Mutating a minibinder against a Streptomyces ANTAR domain-containing protein

Target sequence: MPAEQRRLITSAIDSAEEQLLQLRGVQTGPTAEVARRLLRGLGHSAGLIENAWKRTALAAVNGGVPLEEVARWVDVPVEVLRQMLTAGRQETGG

Starting binder sequence: MLKKLIKKFDKLAEKFDDVYDNAPEDEKADLSEKTLNQMFDTIKEIIDEMKENEADLDDLEKLEDVIMKVAYYLALYFIVLINS

Predicted structure:
Amino acid sequence: MPAEQRRLITSAIDSAEEQLLQLRGVQTGPTAEVARRLLRGLGHSAGLIENAWKRTALAAVNGGVPLEEVARWVDVPVEVLRQMLTAGRQETGG
Amino acid sequence: MLKKLIKKFDKLAEKFDDVYDNAPEDEKADLSEKTLNQMFDTIKEIIDEMKENEADLDDLEKLEDVIMKVAYYLALYFIVLINS
């Protein structure tokens, strides 16, 4: 339905604009010290997200999905993905 | 118009990478901030263009892609601030 599709696209654009404003608000916030606190919070959250998608990626591989295909899904070179999945316990970095 | 704005964003992303990798440490934070601001401004232009010109699903995918990219560059900017 063209009208319903148009409404869904418009809603998605509005959501993206809100996301942009939120991201920009983080950058243009108060002093460098508040930015440092936000970065520590984002770093912690990024760690949790990374752990969650690593577990999801491992589940896909254990379910039979080739590692190269998973790497394509998440747009990561397969060499990087392989290292991230094997280094999770030791924080070897890359 | 949209293709030109996406290309502008991609060039700004390349500029940010160059600043991040190669700029002098005493200039890196200012240059990173300016480049990131230009990236945000360009996404706003993309959004305005899409609202004015009946964007389709392909256009929406491109918008979502540049928003994900700018979040990545925002994280790099914060790394610059921590190291400054």
């Amino acid at each position: 339905m063209p009208a319903e599709q148009r409404r869904l696209i418009t809603s998605a654009i509005d959501s993206a604009e809100e996301q942009l404003l939120q991201l920009r608000g983080v950058q243009t916030g108060p002093t460098a010290e508040v930015a440092r606190r936000l970065l520590r919070g984002l770093g912690h959250s990024a760690g949790l997200i990374e752990n969650a998608w690593k577990r999801t990626a491992l589940a896909a591989v254990n379910g039979g999905v080739p590692l190269e295909e998973v790497a394509r899904w998440v747009d990561v070179p397969v060499e990087v993905l392989r290292q991230m999945l094997t280094a999770g316990r030791q924080e070897t970095g890359g | 118009m949209l293709k030109k704005l996406i290309k502008k964003f991609d060039k700004l992303a390349e500029k940010f990478d160059d600043v991040y990798d190669n700029a002098p440490e005493d200039e890196k934070a200012d240059l990173s901030e300016k480049t990131l601001n230009q990236m945000f401004d360009t996404i706003k232009e993309i959004i305005d263009e899409m609202k004015e010109n009946e964007a389709d699903l392909d256009d929406l995918e491109k918008l979502e892609d540049v928003i994900m990219k700018v979040a990545y560059y925002l994280a790099l900017y914060f790394i610059v601030l921590i190291n400054s």

All structures and binding effects described here are predicted by computation, and none has been measured.

1. The starting binder has no reliably modelled position on the target. What happens when its Phe40 is mutated to Val in helix 2, with Glu61 to Lys and Glu64 to Gln in helix 3? Predicted binding is stronger, and this becomes the working design. Val40 rests against the target's Leu20, Leu23 and Arg24, Lys61 against its Trp53 and Val74, and Gln64 against its Ile49, Glu50 and Trp53. Removing a negative charge beside Glu50 may help, but no single mutation can be credited.

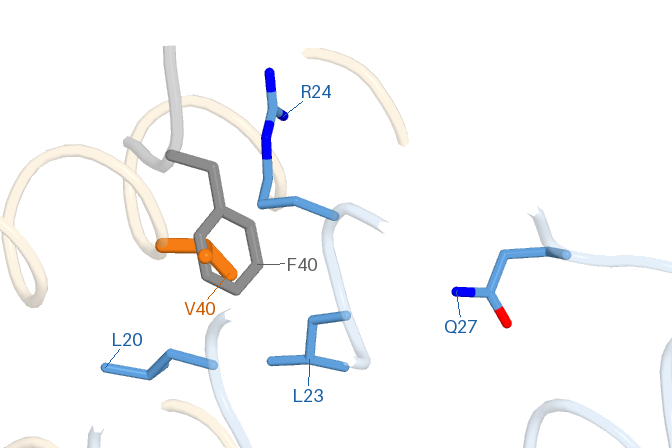
Phe40 (gray) to Val (orange), with target Leu20, Leu23, Arg24 and Gln27 in blue. These views use one predicted model apiece and draw its polar contacts as dashes; the discussion ignores those that don't recur across predictions.

2. Binder Lys51, in helix 2, touches target Ile13 and forms salt bridges with Asp14 and Glu17, while binder Leu81, in helix 3, makes no lasting contact. Do Lys51 to Arg and Leu81 to Val help? The pair is predicted to be deleterious, and the binder's placement becomes uncertain. Arginine keeps the charge, so the old contacts offer no clear explanation.

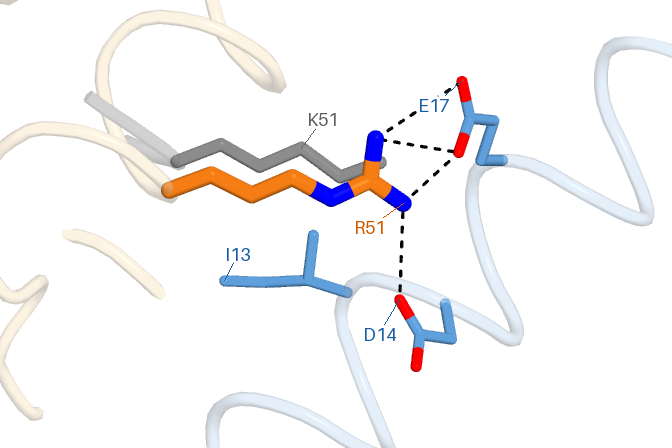
Lys51 to Arg, with target Ile13, Asp14 and Glu17.

3. In helix 3, Lys61 lies against target Trp53 and Val74, and Met68 against target Ala46. How do Lys61 to Glu and Met68 to Leu fare? The variant is much less likely to bind, by the model, and has no dependable pose. Glutamate may suit the tryptophan ring less well than a long, positive side chain does, though Leu68 could also contribute.

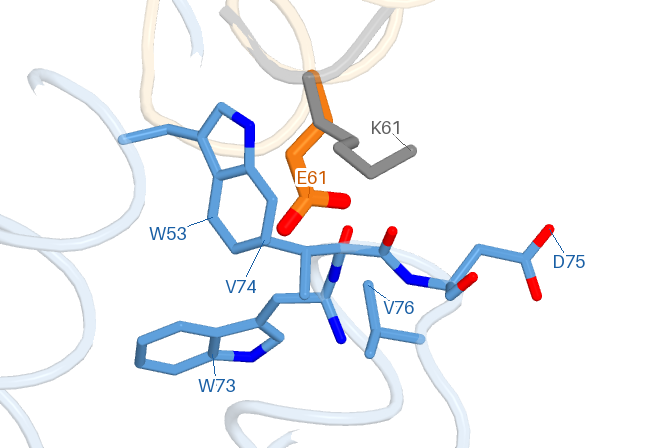
Lys61 to Glu, overlaid on the working design's pose, with target Trp53, Val74 and Asp75.

4. Leu57, in helix 3, sits among target Trp53, Thr56, Ala57, Trp73 and Val74. Binder Lys61 shares that patch, and Gln64 meets target Ile49, Glu50 and Trp53. What if all three become Glu? Predicted binding is far weaker, with no well-defined complex. A likely cost is placing carboxylates, which favor water, against a largely nonpolar surface and near target Glu50.

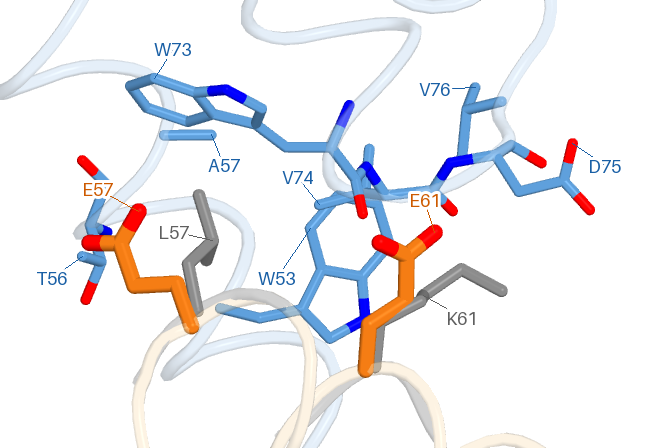
Leu57 to Glu and Lys61 to Glu, overlaid on the working design's pose, with target Trp53, Trp73 and Val74.

5. What does Lys61 to Tyr do by itself, at the contact with target Trp53 and Val74? It comes out behind in the prediction, and the binder cannot be placed reliably. An aromatic ring seems a poor substitute here, perhaps because lysine offers both flexibility and a positive charge that can interact with tryptophan.

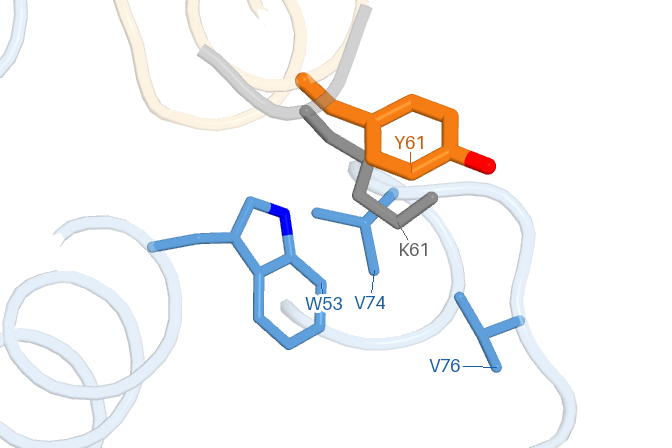
Lys61 to Tyr, with target Trp53, Val74 and Val76.

6. Ala55, in the loop between helices 2 and 3, only grazes target Ile13. Does Ala55 to Pro matter? The variant is predicted to bind much more tightly and becomes the working design. Pro55 just brushes target Ile9 and Ile13, but neighboring Glu54 gains a salt bridge with target Arg6. Proline restricts the backbone, so it may hold the loop in a useful shape.

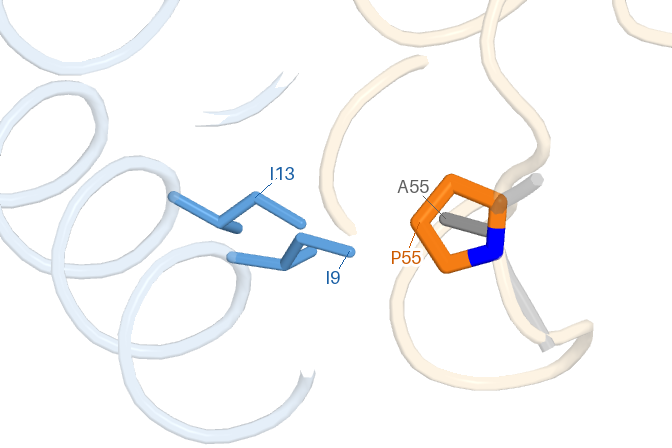
Ala55 to Pro, with target Ile9 and Ile13.

7. Lys44, in helix 2, lies against target Glu17 and forms a salt bridge with it. What follows from Lys44 to Phe? The mutation is predicted to be about neutral and is not kept. The ring touches target Glu17, Leu20, Leu21 and Arg24, and binder Leu60 and Ile67 gain contacts. However, the salt bridge goes, and binder Val40 and Ile43 lose target Leu20, so gains and losses may cancel.

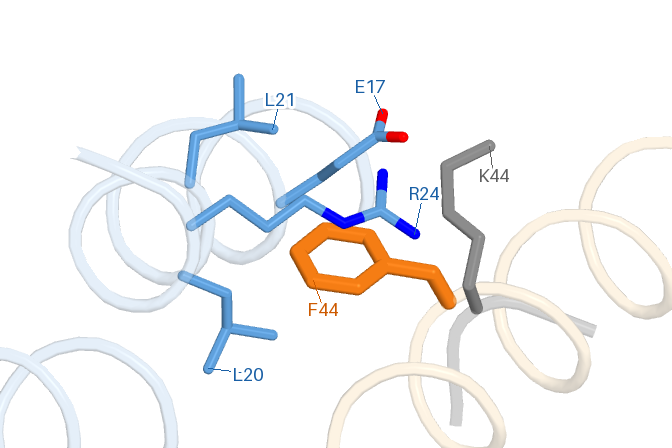
Lys44 to Phe, with target Glu17, Leu20, Leu21 and Arg24.

8. Asp21, in helix 1, has no consistent target contact, while Met68 touches target Ala46. What is the effect of Asp21 to Asn with Met68 to Lys? The pair is predicted to be beneficial, and both are carried forward. Asn21 still has no regular partner and Lys68 still meets Ala46, so the contacts leave the gain unexplained.

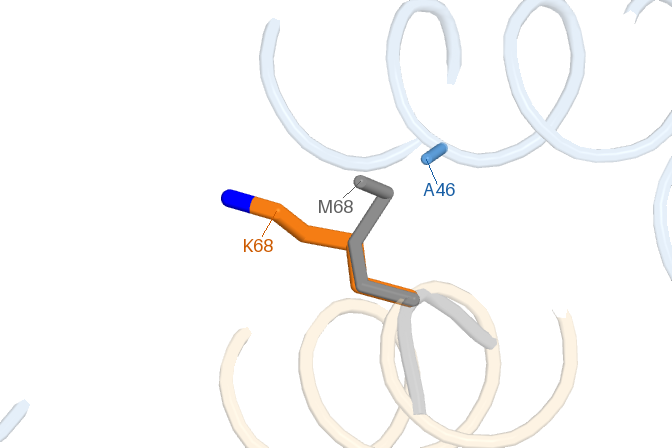
Met68 to Lys, with target Ala46.

9. Binder Gln64 now touches target Ile49 and Glu50 and forms hydrogen bonds with Glu50 and Trp53. How does Gln64 to Trp compare? It is predicted to bind more weakly. Trp64 reaches target Ala46, Ile49, Glu50 and Met84 and hydrogen bonds to the Ala46 backbone. That apparently fails to repay the loss of glutamine's hydrogen bonds and of packing by binder Lys44 and Lys68.

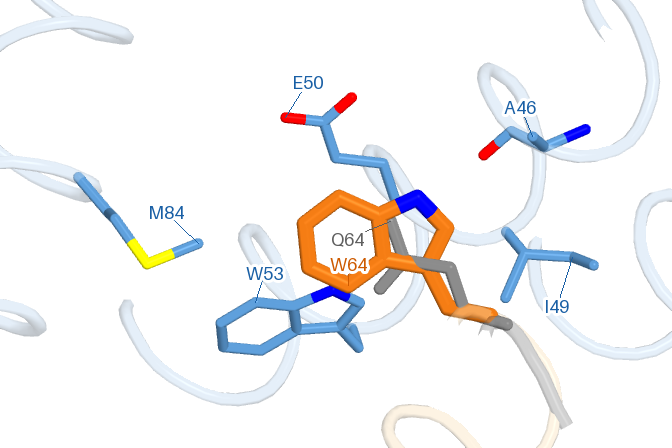
Gln64 to Trp, with target Ala46, Ile49, Glu50, Trp53 and Met84.

10. Ile43, in helix 2, contacts target Leu20, while Leu57 and Lys61 cover the target's Trp53 patch. What comes of Ile43 to Val, Leu57 to Glu and Lys61 to Glu? This variant falls far behind in the prediction, without a trustworthy pose. It shares two glutamates with round 4, again suggesting that the patch disfavors negative charge, although Val43 is not tested alone.

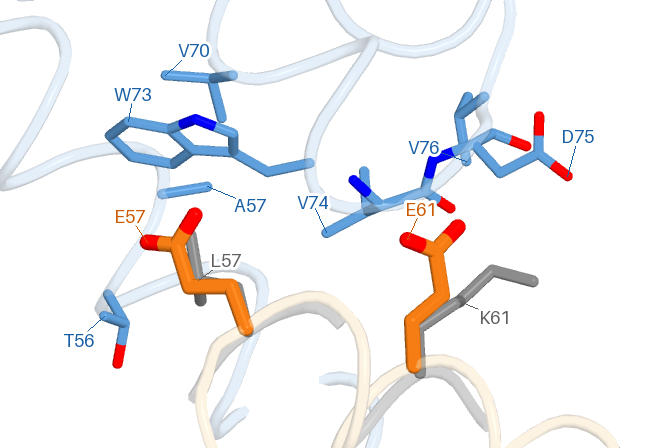
Leu57 to Glu and Lys61 to Glu, overlaid on the working design's pose, with target Thr56, Trp73 and Val74.

11. Ile47, in helix 2, meets target Ala16 and Glu17; in helix 3, Leu63 meets target Ile49 and Ala71 meets target Leu42. How does the binder respond to Ile47 to Glu, Leu63 to Gln and Ala71 to Ser? The set is predicted to be strongly deleterious, and no clear binding arrangement emerges. Making three nonpolar contacts polar probably spoils their packing, and Glu47 may also repel target Glu17.

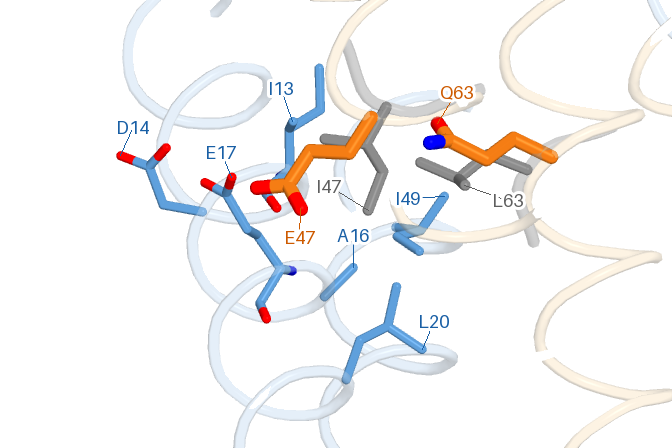
Ile47 to Glu and Leu63 to Gln, overlaid on the working design's pose, with target Ala16, Glu17 and Ile49.

12. Lys44 pairs with target Glu17, Leu57 fills the target's Trp53 patch, and Ile67, in helix 3, touches target Leu42 and Ala46. What about Lys44 to His, Leu57 to Asn and Ile67 to Met? Predicted binding is much weaker. His44 shifts to target Leu20 and Leu21, Met67 shifts to target Ala16 and Leu20, and Asn57 retains only target Thr56. Losing the salt bridge and the tryptophan contacts plausibly outweighs a bridge gained between binder Lys51 and target Asp14.

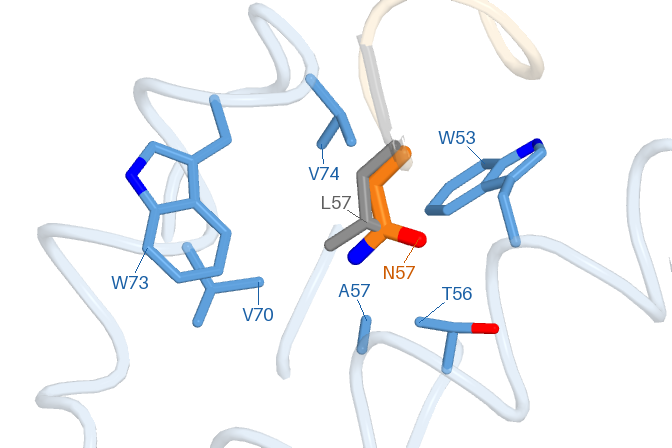
Leu57 to Asn, with target Trp53, Thr56, Trp73 and Val74.

13. The binder's loop residue Glu54 pairs with target Arg6, while Ile67 and Ala71 both touch target Leu42. Where do Glu54 to Gln, Ile67 to Leu and Ala71 to Phe lead? By the model, the variant is far less likely to bind, and its position is unresolved. Glutamine cannot keep the salt bridge, and phenylalanine may be too large for alanine's space, but these effects are not separated.

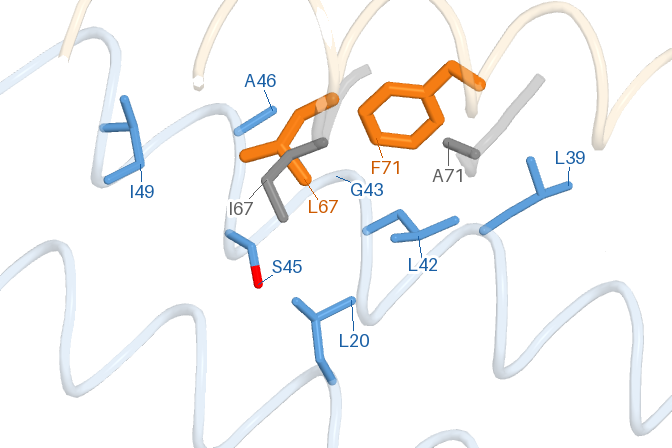
Ile67 to Leu and Ala71 to Phe, with target Leu39, Leu42 and Ala46.

14. With Ile43 against target Leu20 and Lys44 paired with target Glu17, what do Ile43 to Ala and Lys44 to Phe do together? The variant is predicted to bind much more weakly. Ala43 still reaches Leu20 and Phe44 repeats its round 7 contacts, but binder Val40 loses target Leu20 and Arg24, and binder Phe78 loses target Thr31. Since Phe44 alone is about neutral in an earlier design, the smaller side chain at 43 is the likelier cause.

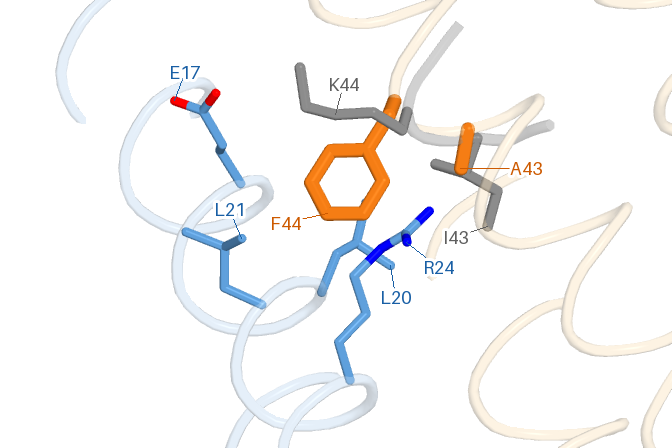
Lys44 to Phe and Ile43 to Ala, with target Glu17, Leu20, Leu21 and Arg24.

15. Met50, in helix 2, touches target Ile13; in helix 3, Leu57 occupies the target's Trp53 patch and Asp58 skims target Trp73. What results from Met50 to Leu, Leu57 to Val and Asp58 to Glu? The variant comes out ahead in the prediction and becomes the working design. Leu50 only grazes Ile13, Val57 keeps the patch except for target Val74, and Glu58 settles against Trp73. Binder Val40 and Pro55 also gain packing with target Leu23 and Ile9, respectively. These conservative mutations may together improve the fit.

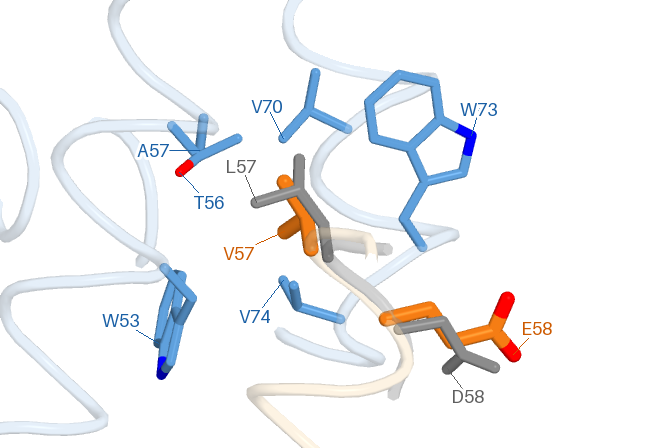
Leu57 to Val and Asp58 to Glu, with target Trp53, Thr56, Ala57 and Trp73.

16. Val57 contacts target Trp53, Thr56, Ala57 and Trp73; Ile67 contacts target Ala16, Leu42 and Ala46; and Ala71 contacts target Leu42. How do Val57 to Lys, Ile67 to Ala and Ala71 to Leu fare? They are predicted to be highly deleterious, leaving no convincing pose. Possible causes are a buried charge at 57, a cavity at 67 and crowding at 71.

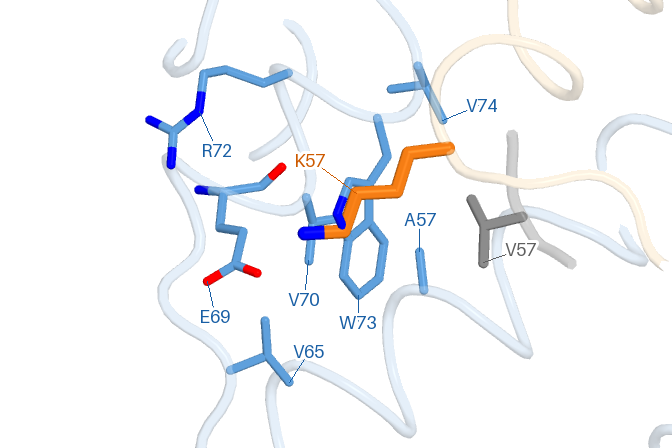
Val57 to Lys, overlaid on the working design's pose, with target Ala57, Trp73 and Val74.

The best design overall is that of round 15, which also carries the mutations of rounds 1, 6 and 8. It has a confidently modelled interface and is predicted to bind far more tightly than the starting binder.

Final binder sequence: MLKKLIKKFDKLAEKFDDVYNNAPEDEKADLSEKTLNQMVDTIKEIIDELKENEPDVEDLKKLQDVIKKVAYYLALYFIVLINS

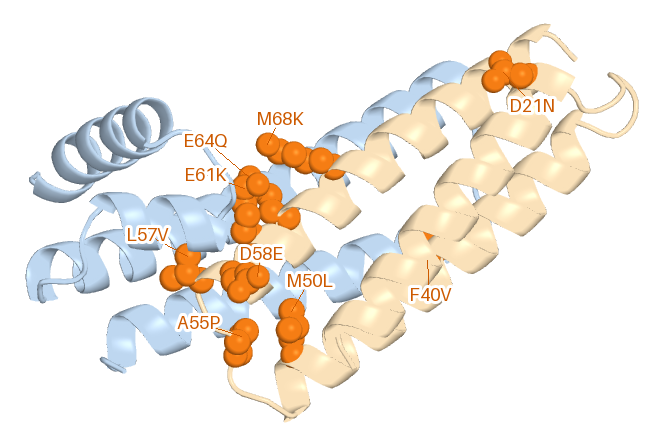
The final complex, with the target in pale blue, the binder in pale orange and the side chains that differ from the start as orange spheres.

The predictions favor a binder whose helices 2 and 3 present a largely nonpolar face. Val40, Ile43 and Ile47 cover the target around Ala16 and Leu20. Position 57 suits an aliphatic residue, leucine or valine, against target Trp53 and Trp73. Binder Leu60, Leu63, Ile67, a small Ala71, Leu74 and Phe78 extend the face across target Ile49, Leu42 and Leu38.

Around that face, the predictions favor lysine at 61 beside target Trp53, hydrogen-bonding glutamine at 64, and proline at loop position 55. Complementary charges complete the interface: binder Asp41 with target Arg24, Glu54 with target Arg6, and Lys44 and Lys51 with target Glu17, although 44 also tolerates phenylalanine.

Tyrosine at 61 and tryptophan at 64 are each disfavored on their own. On the evidence of combined mutations only, the predictions also argue against polar or charged residues at 47, 57 and 63, glutamate at 61 and 64, smaller side chains at 43 and 67, and bulky ones at 71.